The target is an FeS cluster biogenesis domain-containing protein from the Bacteroidota/Chlorobiota group.

Target sequence: MNKFLPLEITSLALQEIKNIKQNKGIPAEYALRIGIRGGGCSASYLIGFDKPKPSDETYEIEDLQILIDKKHLMYLIDLQVDFEETSEGRGFTFTKKTK

Starting nanobody binder, numbered sequentially along the chain: EVQLLESGGGEVQPGGSLRLSCAASGFTFSNYAMSWYRQAPGKQREWVSTIADDGFTYYAESVKGRFTISRDNAKNTLYLQMSSLRAEDTAVYYCAKAKNEGLIELNRGGYDYWGQGTLVTVKP

All structures and binding effects described here are computed predictions, and none has been measured.

## Trial 1: E105P

The mutation E105P replaces a CDR3 glutamate that forms a salt bridge with target R37. With E105P, the binder is predicted to grip the target far better, and this variant becomes the current lead. The proline only grazes target I47 and G48, but binder N107 gains hydrogen bonds to the backbone of target Y45 and I47. Proline may hold the loop in a shape that suits this strand, outweighing the lost salt bridge and some contacts lost by binder D54 and F56.

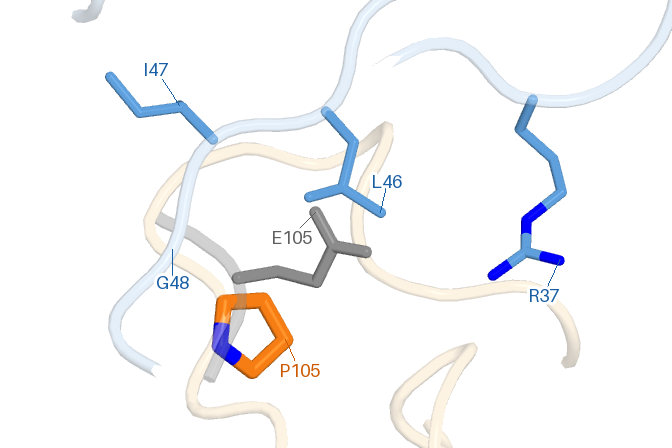
E105P, with the old side chain in gray, the new one in orange and target R37, L46, I47 and G48 in blue. Only one of the repeated predictions is pictured each time, with dashes for its possible hydrogen bonds; the discussion ignores those that don't recur across predictions.

## Trial 2: L106Y

L106Y changes a CDR3 leucine that nestles against target I20, I47, G48, F49 and F92 and pairs its backbone with that of I47. According to the structural model, L106Y greatly decreases binding. The variant cannot be placed reliably on the target. A long, rigid ring with a polar tip probably fits this hydrophobic patch poorly.

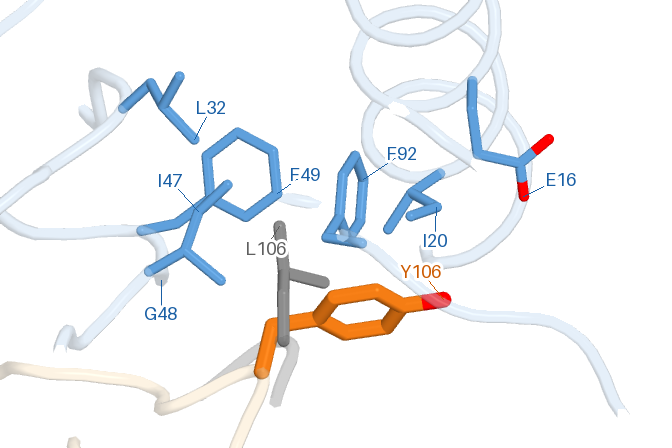
L106Y among target I20, I47, F49 and F92.

## Trial 3: I104F

Binder I104, also in CDR3, rests on target Y30 and shares a backbone hydrogen bond with target F49. Where I104F is made, predicted affinity slips. The phenylalanine keeps the backbone bond but lies against F49 instead of Y30, suggesting that the smaller, branched side chain fits this spot better.

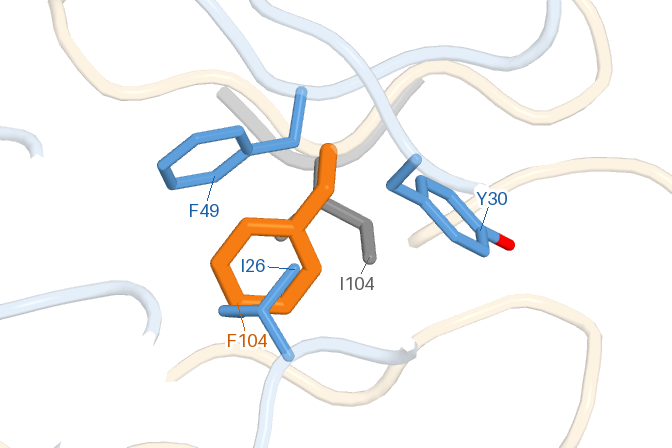
I104F beside target I26, Y30 and F49.

## Trial 4: Y58W

Y58W enlarges a CDR2 aromatic residue that leans on target K24 and I26. With this mutation, the modelled grip is about the same, and the current lead stays. Tryptophan touches the same residues, so its extra ring surface seems to add nothing useful.

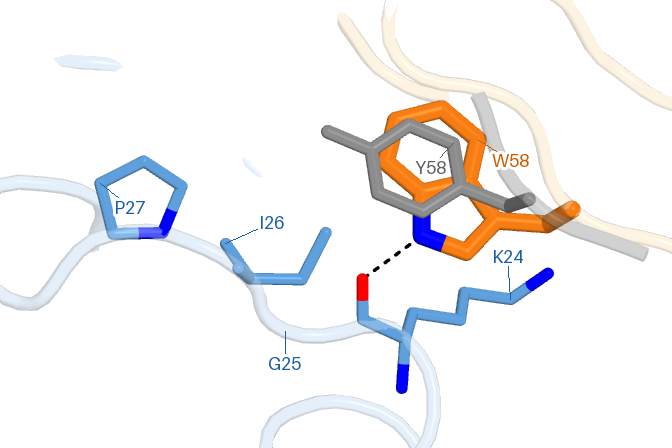
Y58W beside target K24, G25, I26 and P27.

## Trial 5: L103N and I104D

L103N and I104D make neighboring CDR3 residues polar. Binder L103 contacts target G48 and D50, while I104 meets target Y30 and the F49 backbone. In the model, the pair sharply decreases binding, and no dependable bound arrangement emerges. Losing hydrophobic cover and adding an acid near target D50 could both hurt, but neither mutation can be blamed individually.

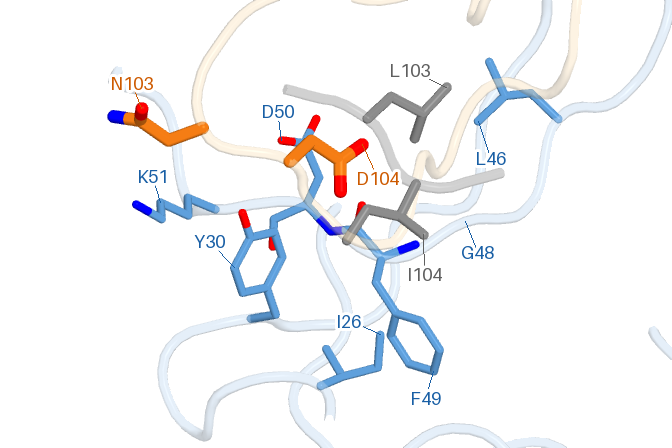
L103N and I104D, laid onto the earlier design's pose, near target Y30, G48, F49 and D50.

## Trial 6: Y58E

Y58E puts an acid where the binder's tyrosine meets target K24 and I26. Computed affinity is preserved, and the mutation is not carried forward. Glutamate forms a salt bridge with K24 but no longer lies against I26. The changes may cancel, or an exposed charge pair may simply be worth little.

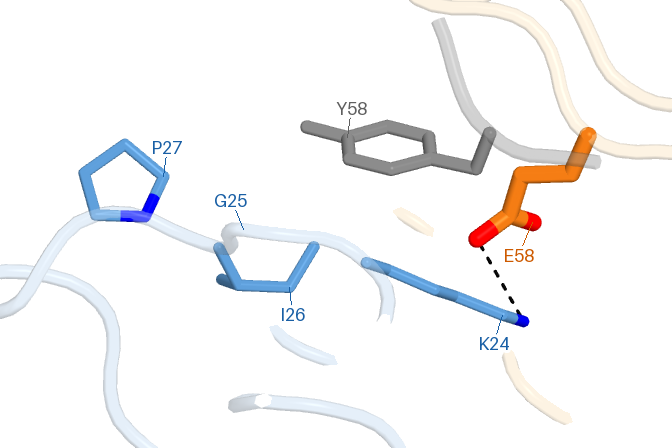
Y58E near target K24, G25, I26 and P27.

## Trial 7: Y58N

Y58N trades the same ring, against target K24 and I26, for a small amide. With Y58N, the binder is expected to hold the target about as well, and the current lead is unchanged. Asparagine makes only glancing contact with either residue, which implies that the tyrosine contributes little overall.

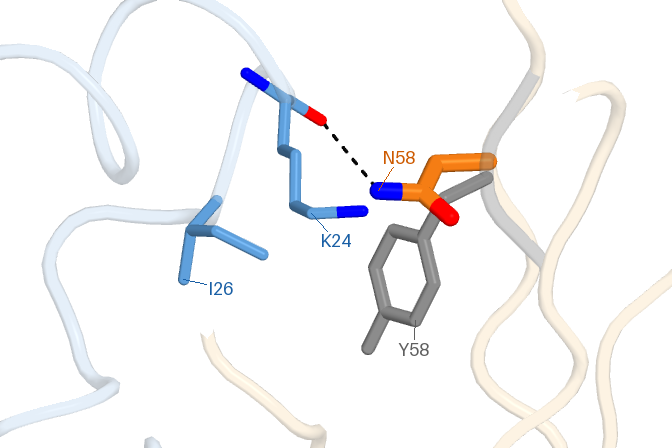
Y58N near target K24 and I26, with the old binder laid onto the new pose.

## Trial 8: L106D

L106D introduces a charge where the binder's leucine sits among target I20, I47, G48, F49 and F92. According to the structural model, binding decreases steeply. No trustworthy placement is found, plausibly because aspartate would have to shed its water to enter a nonpolar site.

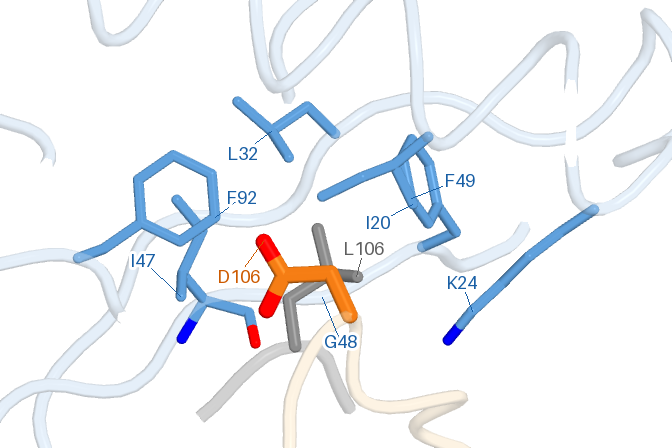
L106D among target I20, L32, I47, F49 and F92.

## Trial 9: Y58L

Y58L swaps the CDR2 tyrosine on target K24 and I26 for an aliphatic residue. Where Y58L is made, predicted affinity climbs, and the variant becomes the current lead. Leucine keeps those contacts, while binder F56 regains its packing against target G25 and I26. The benefit may therefore be indirect, with leucine letting the nearby ring settle onto the target loop.

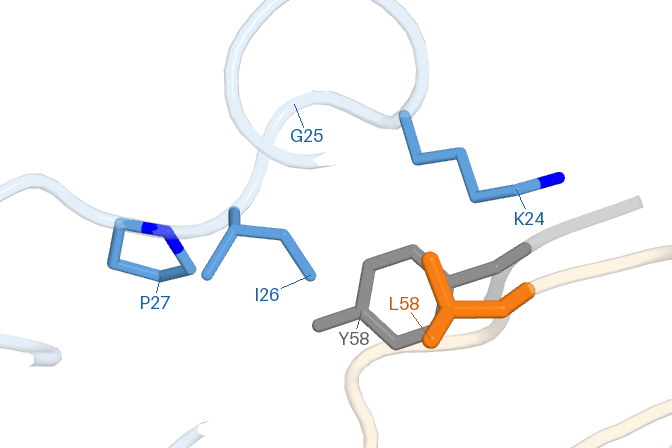
Y58L beside target K24, G25, I26 and P27.

## Trial 10: G110N

G110N adds a side chain to a CDR3 glycine that just brushes target L46. With G110N, the binder grips better in the model, and the mutation joins the current lead. Asparagine lies against L46 and hydrogen-bonds to the backbone of target Y45 and I47. Other contacts rearrange: binder N107 gives up its bond to Y45, and framework Q44 gains bonds to the backbone of target S87 and E88. An amide both donates and accepts hydrogen bonds, which probably suits the strand around L46.

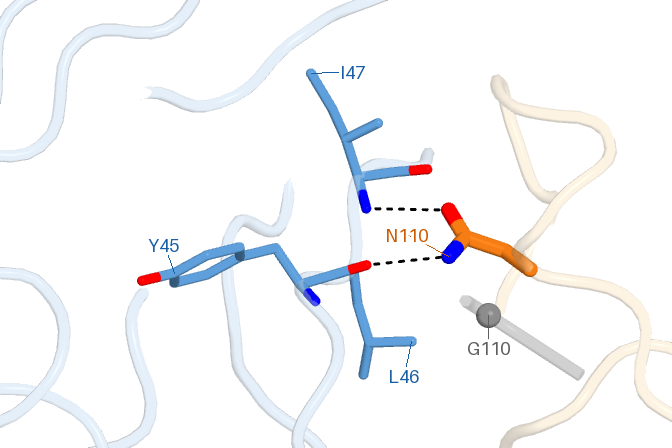
G110N alongside target Y45, L46 and I47.

## Trial 11: L58S

L58S shrinks the CDR2 leucine that contacts target K24 and I26. The structural model shows binding essentially unaffected, so the current lead keeps leucine. Serine touches K24 and hydrogen-bonds to its backbone, while the I26 contact and a bond from the binder's Y59 backbone to K24 disappear. The exchange appears roughly even.

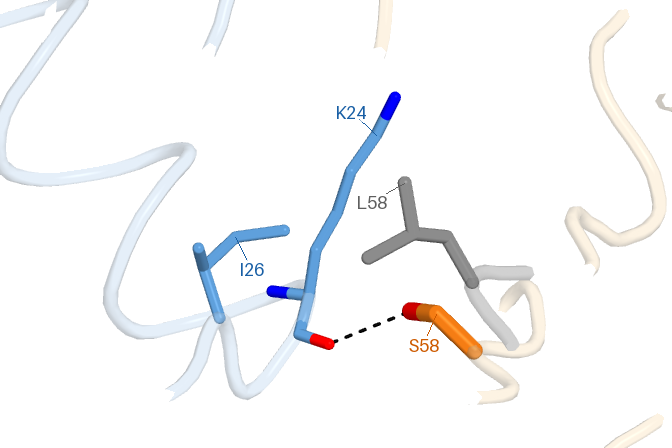
L58S next to target K24 and I26.

## Trial 12: L106A

L106A trims the binder side chain that reaches target I20, I47, G48, F49 and F92 to a methyl group. Here computed affinity falls a long way. Alanine makes no lasting contact, the binder shifts on the target, and its Q44 loses hold of target S87 and E88. Since alanine adds neither bulk nor charge, the leucine's own packing seems to anchor the complex.

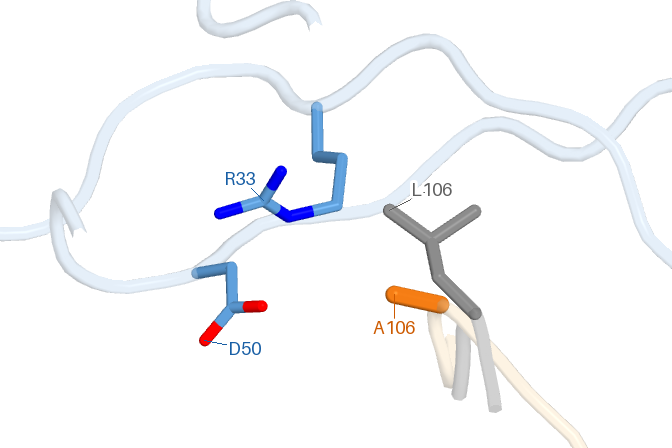
L106A with target R33 and D50, the old binder laid onto the new pose.

## Trial 13: D54Y

D54Y replaces a CDR2 aspartate that hydrogen-bonds to target Y30 and forms a salt bridge with target K51. With D54Y, the predicted grip is far worse. Tyrosine merely rests against K51, which apparently cannot make up for the polar interactions of the short, charged side chain.

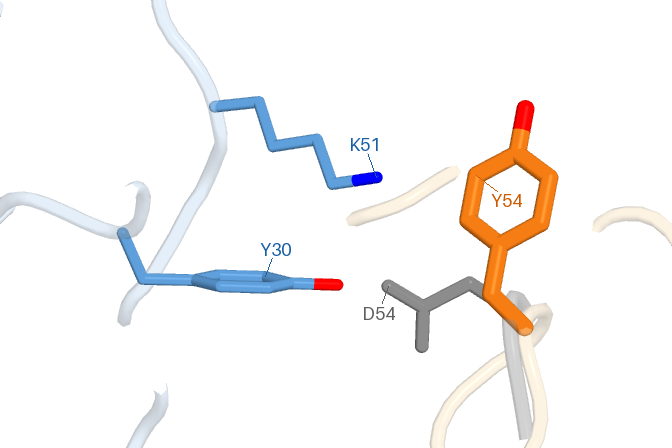
D54Y beside target Y30 and K51.

## Trial 14: L58S and K99A

This trial combines L58S with K99A in CDR3. Binder L58 contacts target K24 and I26, while K99 hydrogen-bonds to target S44 and, through its own backbone, to target R37. According to the structural model, the pair increases binding, and both mutations enter the current lead.

Serine again bonds to the K24 backbone. Alanine keeps the backbone bond to R37 and sits against that residue, and binder L103 gains contact with target L46. Because L58S alone makes little difference in trial 11, K99A probably supplies the gain, perhaps by removing a positive charge near the arginine.

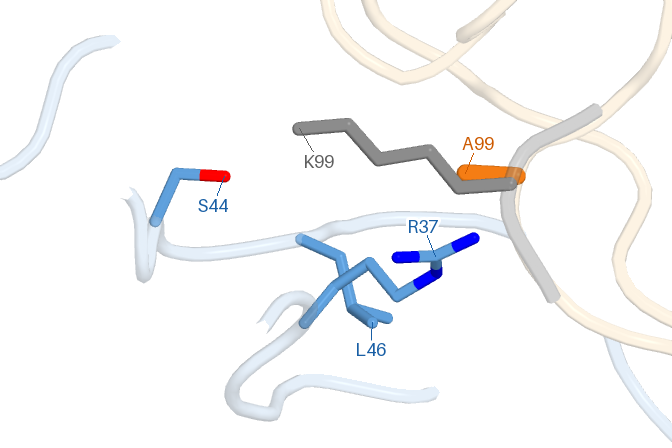
K99A near target R37, S44 and L46.

## Trial 15: P105G

Binder P105 makes only light contact with target K24, I47 and G48. Where P105G is made, modelled affinity drops sharply. Glycine still skims I47 and G48, but binder N110 loses its bond to the target Y45 backbone. So large an effect from so little direct contact supports the idea that proline shapes CDR3, whereas glycine leaves it flexible.

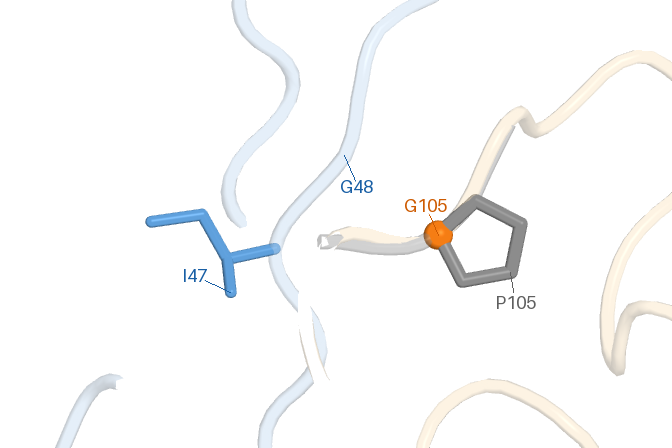
P105G beside target I47 and G48.

## Trial 16: F56Y

F56Y adds a hydroxyl to the CDR2 ring covering target G25, I26 and P27. With F56Y, the binder is predicted to grip about the same, and the current lead stands. Tyrosine stays on I26 and P27 and bonds to the target K24 backbone, but binder S58 loses its bond there. One hydrogen bond seems to stand in for the other.

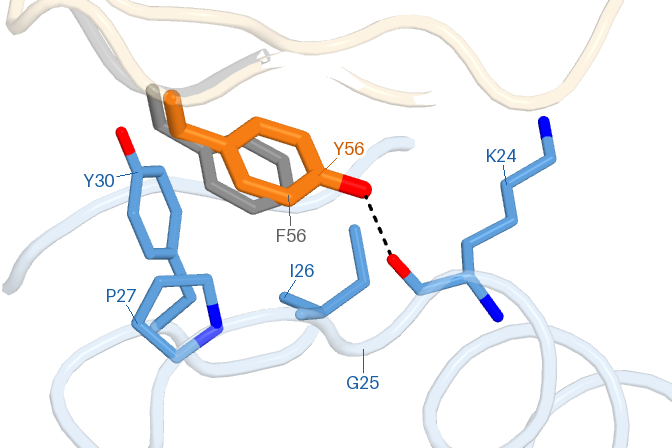
F56Y near target K24, G25, I26 and P27.

## Trial 17: S58I and A99Q

S58I and A99Q enlarge binder residues that touch and hydrogen-bond to target K24 and R37, respectively. In the model, the pair leaves binding about where it is, and neither is kept. Isoleucine contacts target K24 and I26, the binder's Y59 backbone bonds to K24 again, and glutamine reproduces alanine's contacts. Both positions seem to accept other uncharged residues, although opposing effects cannot be excluded.

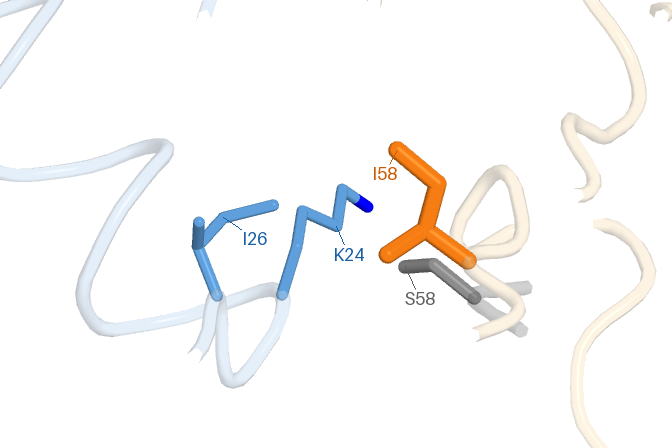
S58I next to target K24 and I26.

## Trial 18: L103Y

Binder L103 lies across target R33, L46 and G48. Where L103Y is made, expected affinity slips. Tyrosine keeps G48 and reaches target D50 but gives up R33 and L46, so a flat ring may follow this surface less closely than leucine does.

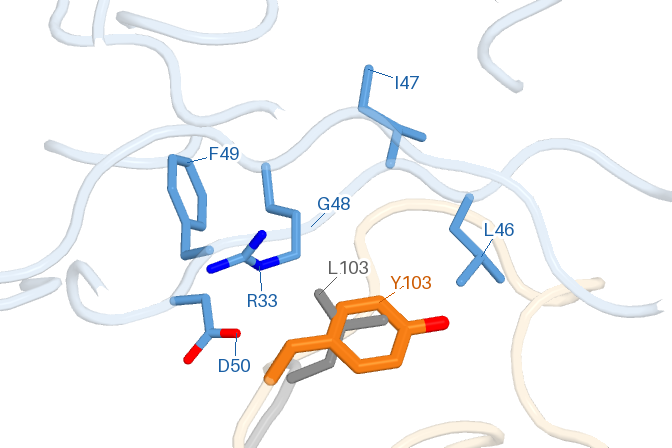
L103Y near target R33, L46, G48 and D50.

## Trial 19: L106P

L106P alters the CDR3 leucine that covers the patch around target I20, F49 and F92 and pairs with the target I47 backbone. According to the structural model, L106P greatly decreases binding, leaving the binder's position uncertain. Proline has neither a backbone NH nor leucine's reach, so it probably disrupts both strand pairing and packing.

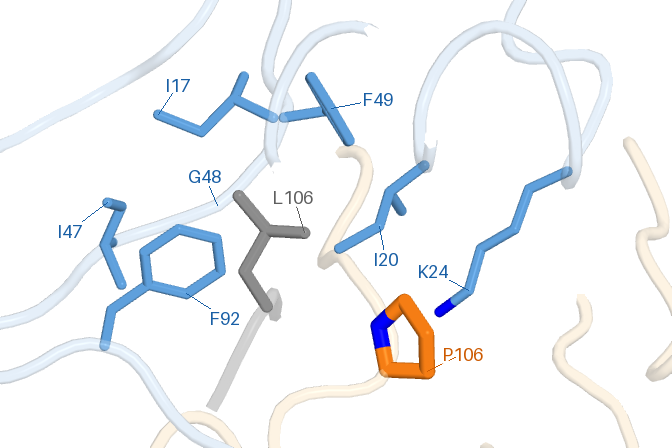
L106P, laid onto the earlier design's pose, among target I20, I47, F49 and F92.

## The overall best design

The variant from trial 14 ranks best and is predicted to bind far better than the starting binder, with a confidently modelled interface. Relative to the start, it carries Y58S, K99A, E105P and G110N.

Final sequence: EVQLLESGGGEVQPGGSLRLSCAASGFTFSNYAMSWYRQAPGKQREWVSTIADDGFTSYAESVKGRFTISRDNAKNTLYLQMSSLRAEDTAVYYCAKAANEGLIPLNRGNYDYWGQGTLVTVKP

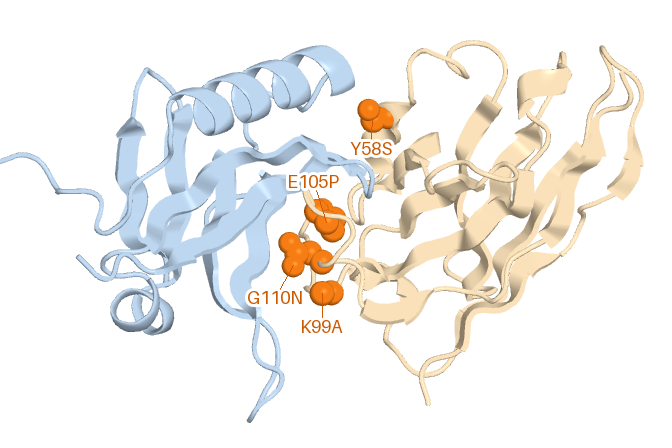
The whole final complex, with the target in pale blue, the binder in pale orange and side chains that differ from the start as orange spheres.

## What the predictions favor

The predictions favor a CDR3 that pairs its backbone with target I47 and F49 and sets L106 into the hydrophobic patch they form with I20 and F92. Around that anchor, they prefer branched aliphatic residues at binder 103 and 104, proline at 105, and asparagine at 110 to bond with the target backbone. An uncharged residue appears to suit binder 99, next to target R37.

In CDR2, the models favor aspartate at 54 for target Y30 and K51, and accept phenylalanine or tyrosine at 56 over target I26 and P27. Binder 58 is tolerant, with leucine ahead of tyrosine and serine about level with leucine.

The changes to avoid, on these predictions, are replacing binder L106, putting glycine or glutamate at 105, making 103 and 104 polar together, and introducing aromatic rings at 54, 103 or 104.